# Side-chain swaps in a minibinder against a bacterial cupin

The target is a bacterial cupin: MLRKPLPLRTVWVMDLPEQLHSKCVYIAGEGEYLWYAAMCCPCGCGATLHMSLMPEGSPRWHLTEGLDGTISLHPSVWRTVDCRSHFFLQKGLIHWCSNN

The starting minibinder is: MKEVTAVVISNKKGKLSYKSYKLKLVEVKKDGDKLIYLLIDKDGNRYKAIAKAENAYPNELKADDSDKPDQLVSPKFFDSKGELLGRAALLIKQ

This is the structural model for those sequences.
Amino acid sequence: MLRKPLPLRTVWVMDLPEQLHSKCVYIAGEGEYLWYAAMCCPCGCGATLHMSLMPEGSPRWHLTEGLDGTISLHPSVWRTVDCRSHFFLQKGLIHWCSNN
Amino acid sequence: MKEVTAVVISNKKGKLSYKSYKLKLVEVKKDGDKLIYLLIDKDGNRYKAIAKAENAYPNELKADDSDKPDQLVSPKFFDSKGELLGRAALLIKQ
């Protein structure tokens, strides 16, 4: 059974809530400074993922925001442990990747 | 000692400023539910970063062919005199 794309609502915050909503992607920043994107793993395993947006770090993701307020992250997000989920977030939708 | 970049944002009367520090990690101490990172720059200036343990993320993601990501910590950042410099992110290299 194929997994449906998961739409995510973008939430801009200064501080993450203690519990992340599974249907949200949170962009943490202050003013014009962005630190990271955070979300529940879209596979449903319960893990929380944090993608650095800061150029000083490695790896670093690039955020683009569409006219409709949806966000995209590049490159893909790939967990190296547990569920090993591999996906893109593009225009607010999770697109699953094939792993080798 | 592990290399650390600290990205520090301070807010003084609504004016944000951004500063990046290149540091080395001297020691990590646990104090209750908090972690205290003792840091030093190349000139010998000492800094302290304090975060709840739950804000030290065991980042196990890769973007492309990277072997191991920087560990990400979301602390408050202090100078050697204990003055708060701002909120920060620590990027701790493997």

All structures here are computed models, and the binding outcomes drawn from them are predictions, not measurements.

## Mutant 1

Does binding go up, go down or stay flat after swapping the binder's tyrosine 18 to isoleucine and leucine 91 to lysine?

It is predicted to go sharply down. In the starting design, Tyr18 rests on target Tyr33 and hydrogen-bonds to target Glu56, while Leu91 covers target Met54, Glu56 and Gly57. The mutant has no reliable pose. Isoleucine cannot make that hydrogen bond, and charged lysine may suit the methionine poorly.

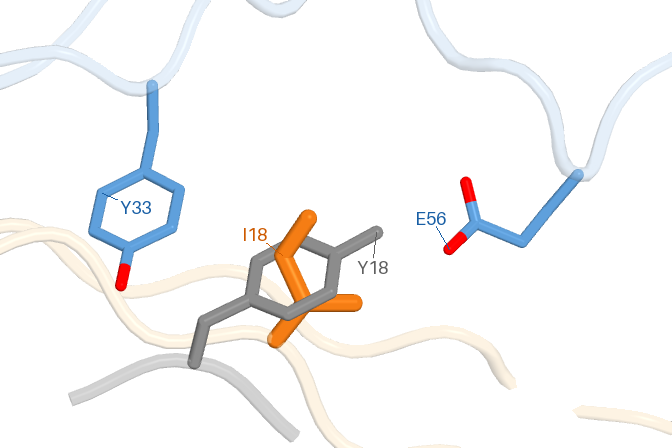
Tyrosine 18 to isoleucine is overlaid on the earlier pose, with the old side chain gray, the new one orange, and target Tyr33 and Glu56 blue. The close-ups each come from a single predicted structure, whose polar contacts are dashed; the text follows the consensus of the predictions, so the two can differ.

## Mutant 2

Does a binder with alanine 63 to methionine and leucine 72 to tyrosine hold the target more tightly?

Seemingly not; its predicted grip loosens greatly. Ala63 sits against target Pro59, Trp61 and Pro75, and Leu72 against target Tyr36. Both replacements are larger, so crowding is plausible, though the mutant's placement is too uncertain to confirm it.

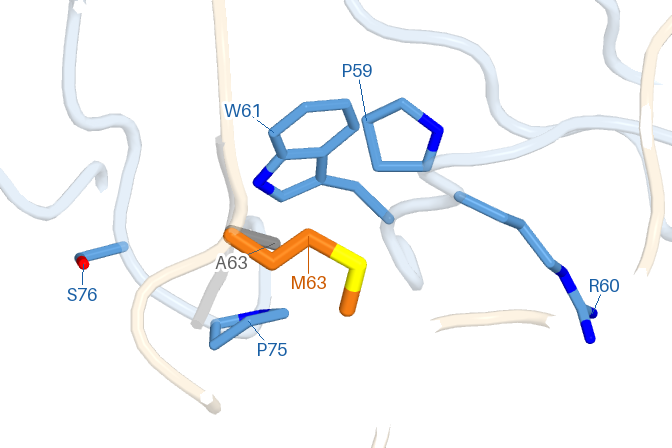
Alanine 63 to methionine appears beside target Pro59, Trp61 and Pro75.

## Mutant 3

Would binding suffer with leucine 16 to tyrosine, glutamate 60 to glutamine, lysine 62 to methionine and serine 66 to tryptophan?

Yes, predicted binding suffers badly. Binder Leu16 lies against target Glu30 and Tyr33, and binder Glu60 and Lys62 pair backbones with target Thr80 and Trp78. Ser66 only grazes target Pro59. The new rings may be hard to accommodate, but no dependable complex emerges to single out a cause.

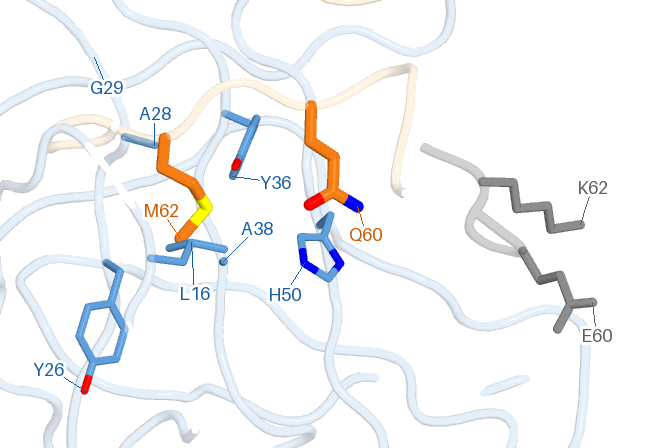
Glutamate 60 to glutamine and lysine 62 to methionine are overlaid on the earlier pose, with target residues including Tyr26, Tyr36 and His50.

## Mutant 4

How do tyrosine 18 to arginine and tyrosine 57 to phenylalanine affect binding?

Positively, and the predicted gain is large. Arg18 still leans on target Tyr33 and replaces the hydrogen bond to target Glu56 with a salt bridge. Phe57, without the hydroxyl, keeps target His50 and also reaches target Tyr36, as binder Ser74 now does. Charge pairing and closer aromatic packing may both contribute. This becomes the best design so far, and both swaps carry forward.

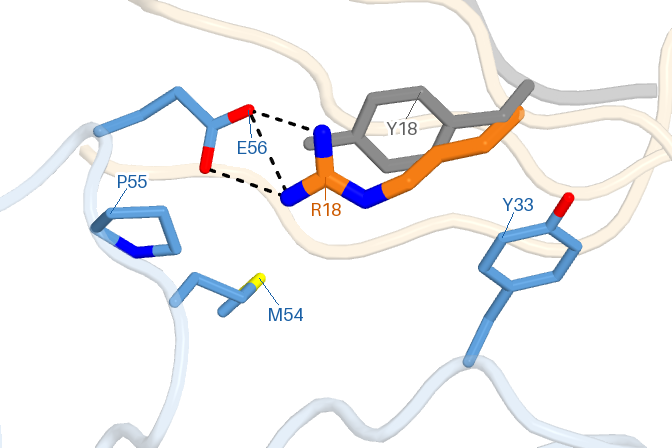
Tyrosine 18 to arginine is shown with target Tyr33, Met54, Pro55 and Glu56.

## Mutant 5

Are phenylalanine 57 to threonine, glutamate 60 to leucine, leucine 61 to methionine and arginine 87 to isoleucine together expected to enhance or reduce affinity?

They are expected to reduce it greatly, leaving no trustworthy pose. Threonine lacks the ring that meets target Tyr36 and His50. Isoleucine cannot reproduce Arg87's salt bridge to target Asp15 or its hydrogen bond to the backbone of target Met14. Replacing Leu61 may also disturb its fit among target Leu49, Met51, Trp61, Val77 and Arg79.

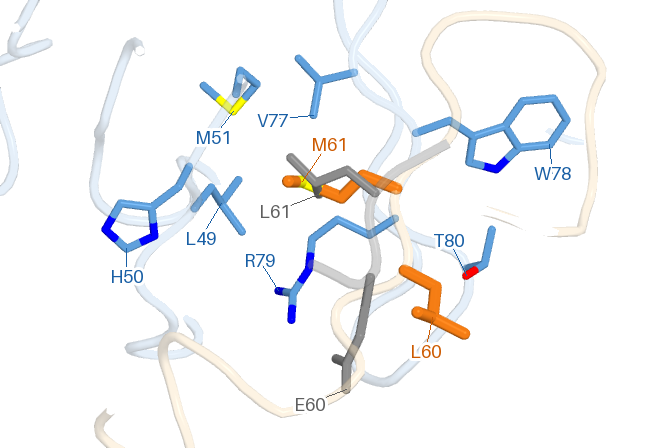
Leucine 61 to methionine and glutamate 60 to leucine appear with target Leu49, Met51, Val77 and Thr80.

## Mutant 6

If the binder carried arginine 87 to lysine and alanine 89 to valine, would binding get stronger?

No, predicted binding stays about the same. Lys87 preserves arginine's contacts with target Met14, Asp15 and Trp35, suggesting that either positive side chain serves. Val89 keeps target Trp35 and Met54 and adds Tyr36, but binder Leu72 and Ser74 lose that tyrosine, perhaps cancelling any benefit. The best design so far is unchanged.

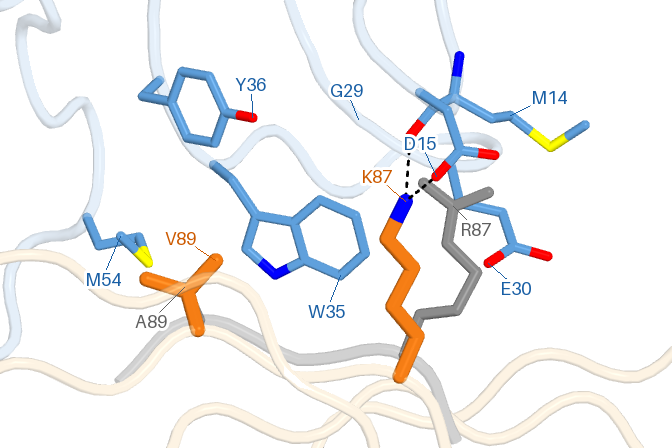
Arginine 87 to lysine and alanine 89 to valine are drawn with target Asp15, Trp35, Tyr36 and Met54.

## Mutant 7

Is binding up, down or flat after asparagine 59 to tyrosine, aspartate 64 to leucine, proline 69 to tryptophan and leucine 72 to tryptophan?

It is far down in the prediction. Leu64 loses target Pro75, and both Trp72 and binder Ser74 part from target Tyr36. Trp69 merely retains proline's contact with target Pro59, while Tyr59, like the asparagine, only brushes the target. The added bulk apparently costs more packing than it supplies.

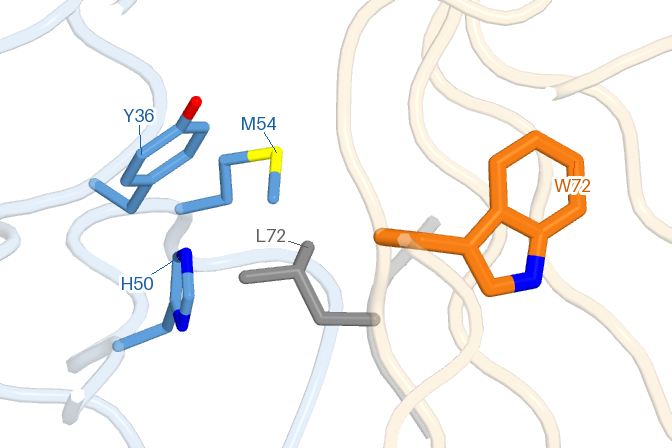
Leucine 72 to tryptophan is shown with target Tyr36, His50 and Met54.

## Mutant 8

Do lysine 62 to tryptophan and leucine 91 to lysine give a tighter hold on the target?

Seemingly not; the modelled hold is much looser, with no convincing pose. Binder Lys62 lies along target Trp78 and Thr80, where a bulky ring may fit poorly. Lys91 also appears in mutant 1, which hints that charge is unwelcome beside target Met54, though neither mutant tests it alone.

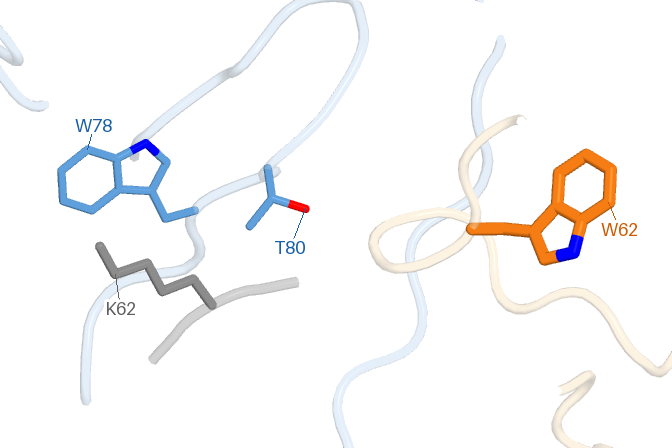
Lysine 62 to tryptophan is overlaid on the earlier pose beside target Trp78 and Thr80.

## Mutant 9

Would swapping phenylalanine 57 to valine and alanine 63 to leucine make binding suffer?

Yes, computed binding suffers heavily. Val57 still touches target His50 but no longer reaches Tyr36. Leu63 keeps target Trp61 and Pro75 and adds Pro59, so extra contact does not guarantee a gain. The missing ring, strain around the larger leucine, or both could be responsible.

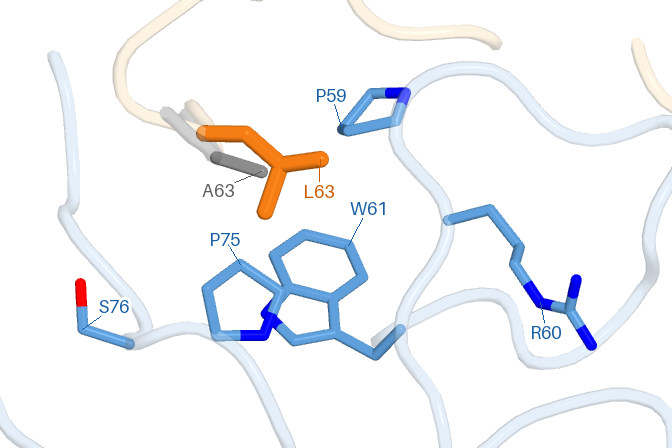
Alanine 63 to leucine appears with target Pro59, Trp61 and Pro75.

## Mutant 10

What, is the effect on binding of asparagine 11 to phenylalanine, arginine 18 to phenylalanine, aspartate 64 to methionine and arginine 87 to histidine?

Negative, by a wide predicted margin, and the binder cannot be placed reliably. Asn11, Arg18 and Arg87 supply polar partners for target Glu30, Glu56 and Asp15 respectively, while Asp64 touches target Pro75. Phenylalanines and a mostly neutral histidine probably leave those target acids poorly matched.

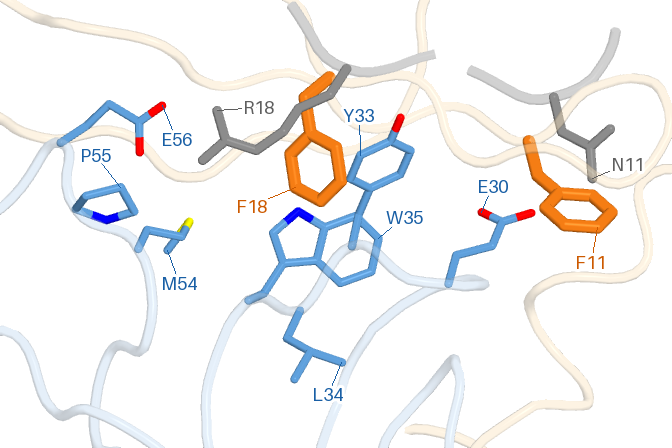
Arginine 18 to phenylalanine and asparagine 11 to phenylalanine are overlaid on the earlier pose near target Glu30, Tyr33 and Glu56.

## Mutant 11

Should leucine 16 to asparagine with aspartate 64 to tryptophan enhance affinity or reduce it?

A large reduction is expected. Asn16 keeps target Tyr33 but loses Glu30. Trp64 only skims target Pro75, where aspartate sits closely, and neighbouring binder Ala63 leaves target Trp61. Poorer packing at both sites may explain the drop.

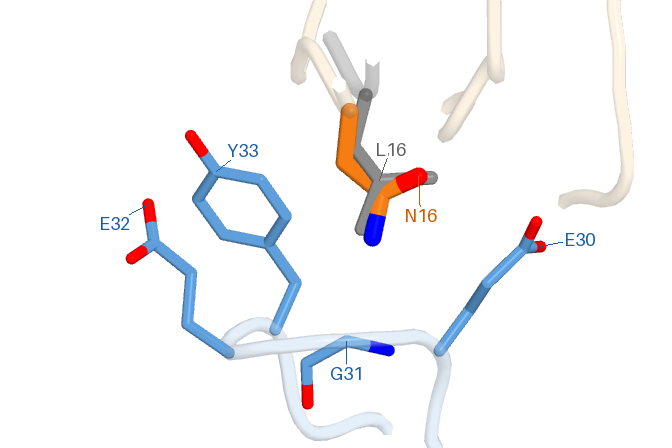
Leucine 16 to asparagine is drawn beside target Glu30 through Tyr33.

## Mutant 12

Would binding strengthen with leucine 61 to isoleucine, alanine 63 to tryptophan, serine 74 to tyrosine and alanine 89 to phenylalanine?

No, it is predicted to weaken greatly. Ile61 loses target Met51 and Arg79, suggesting that branching nearer the backbone fills this largely hydrophobic pocket less well. The new aromatic residues all touch the target, but Ser74's hydrogen bond to target Tyr36 disappears, as does binder Leu72's contact there.

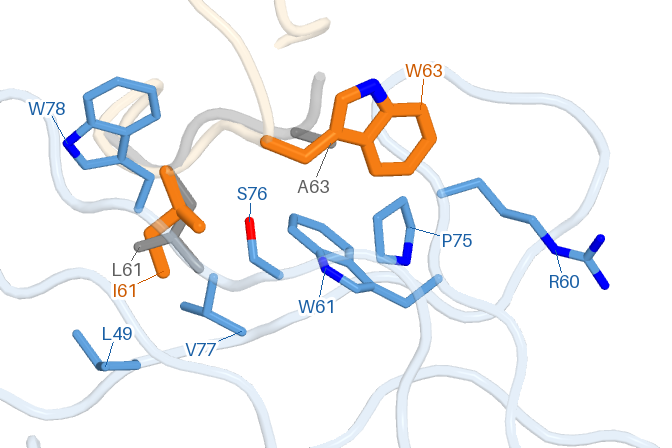
Leucine 61 to isoleucine and alanine 63 to tryptophan appear with target Leu49, Trp61, Pro75 and Val77.

## Mutant 13

Up, down or flat: where does binding go after phenylalanine 57 to glutamine and alanine 88 to glutamine?

Predicted binding goes steeply down. Gln57 lets go of target Tyr36 and His50, although Gln88 now lies against target Trp35 and Tyr36. Binder Asp64 gains hydrogen bonds to target Ser76 and His86, while binder Thr5, Pro69 and Asp70 lose interactions. The gains apparently cannot offset these losses and the missing ring.

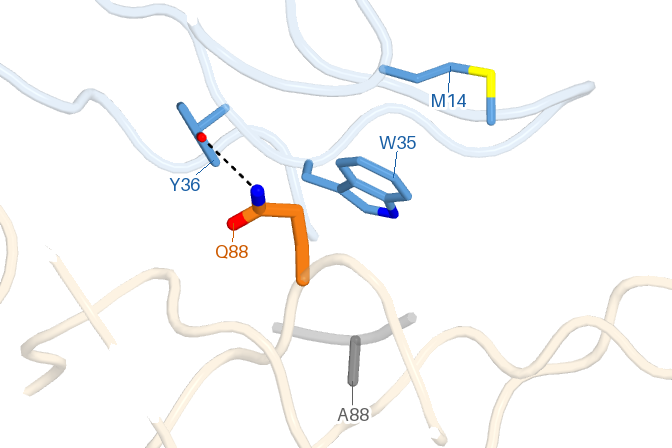
Alanine 88 to glutamine is shown with target Met14, Trp35 and Tyr36.

## Mutant 14

Does the binder hold on more tightly with threonine 5 to isoleucine, leucine 61 to isoleucine, arginine 87 to histidine and leucine 91 to histidine?

Seemingly not; its computed grip is far weaker. The binder adopts a different pose, in which Ile5 and Ile61 make no lasting contact. His87 keeps target Trp35 but loses Met14 and Asp15, and His91 trades packing for a hydrogen bond to the backbone of target Glu56. Losing the leucine pocket and the salt bridge is probably costly.

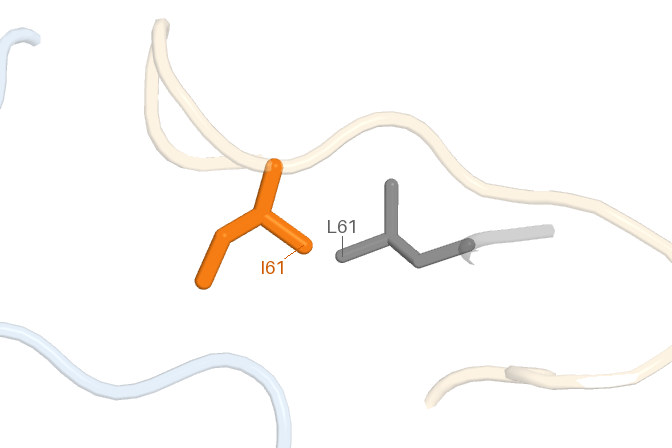
Leucine 61 to isoleucine is shown with the old binder overlaid on the new pose and no target residue near enough to draw.

## Mutant 15

If phenylalanine 57 to tryptophan and alanine 89 to valine were made, would binding suffer?

Yes, severely, according to the prediction, and no credible pose remains. Val89 is tolerated in mutant 6, albeit alongside Lys87, so suspicion falls on Trp57. Its double ring may be too large for the site by target Tyr36 and His50.

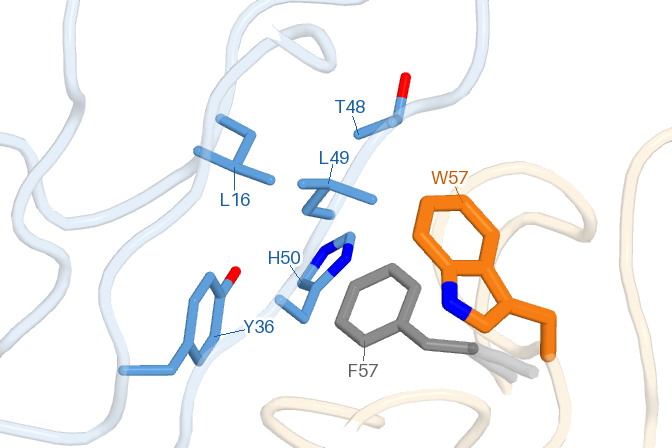
Phenylalanine 57 to tryptophan appears with target Tyr36, Leu49 and His50.

## Mutant 16

What verdict describes the effect on binding of glutamate 54 to lysine, glutamate 60 to aspartate, lysine 62 to methionine and arginine 87 to lysine?

Positive: predicted binding improves. Lys54 forms a salt bridge with target Glu18, where glutamate has no stable contact. The shorter Asp60 pairs with target Arg79 and no longer sits near the like-charged target Asp82. Met62 keeps the backbone bond to target Trp78. Lys87 retains target Asp15 and adds a bridge to Glu30 while leaving Trp35, and binder Ser74 loses target Tyr36. Better charge matching plausibly explains the gain, though no swap is isolated. All four carry forward into the best design so far.

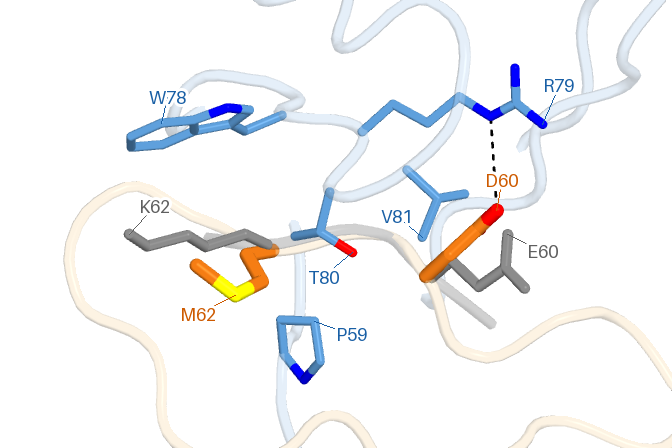
Glutamate 60 to aspartate and lysine 62 to methionine are drawn with target Trp78, Arg79 and Thr80.

## Mutant 17

Are aspartate 60 to tryptophan, aspartate 70 to histidine, lysine 87 to alanine and leucine 91 to serine expected to raise or lower affinity?

They are expected to lower it greatly. Trp60 keeps its backbone bonds to target Thr80 but forfeits the bridge to Arg79, and Ala87 cannot pair with target Asp15 or Glu30. The pose shifts, with His70 losing backbone pairing to target Ser58 and Ser91 leaving target Met54. Lost charge pairs and packing probably both matter.

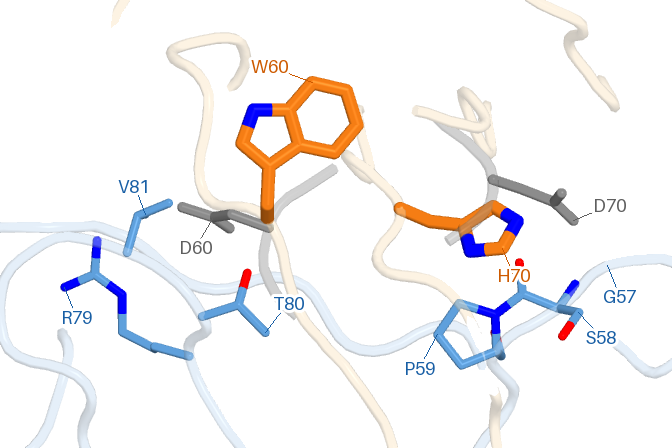
Aspartate 60 to tryptophan and aspartate 70 to histidine appear with target Ser58, Pro59, Arg79 and Thr80.

## What this target wants

The best design overall is mutant 16, predicted to bind far better than the start. Its changed residues are Arg18, Lys54, Phe57, Asp60, Met62 and Lys87.

Its sequence is: MKEVTAVVISNKKGKLSRKSYKLKLVEVKKDGDKLIYLLIDKDGNRYKAIAKAKNAFPNDLMADDSDKPDQLVSPKFFDSKGELLGKAALLIKQ

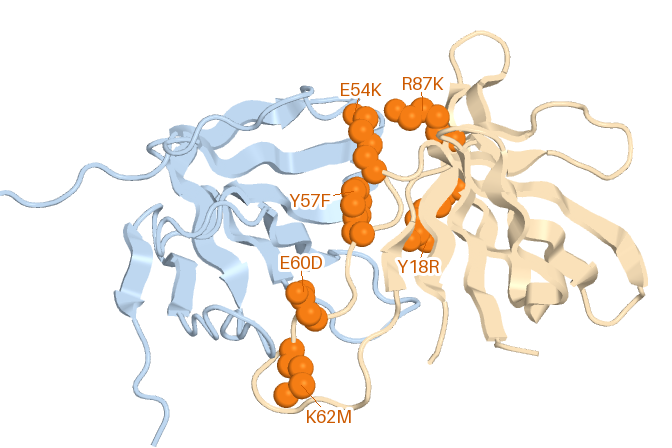
The final complex shows the target in pale blue and the binder in pale orange, with side chains that differ from the start as orange spheres.

The predictions favor closely fitted hydrophobic contacts: binder Leu61 among target Leu49, Met51, Trp61 and Val77, binder Phe57 against target Tyr36 and His50, and a small Ala63 by target Pro75. They also favor keeping binder Leu16, Leu72 and Leu91 on target Tyr33, Tyr36 and Met54 respectively, along with the backbone pairing at binder positions 60, 62 and 70.

Around these, they favor complementary charges: Arg18 for target Glu56, Lys54 for target Glu18, Asp60 for target Arg79, and lysine or arginine at 87 for target Asp15.

They disfavor removing the charge at binder position 87, placing polar residues at 91, enlarging 63, 64 or 72, and putting tryptophan or a nonaromatic residue at 57. Because every mutant combines swaps, each of these preferences remains an inference.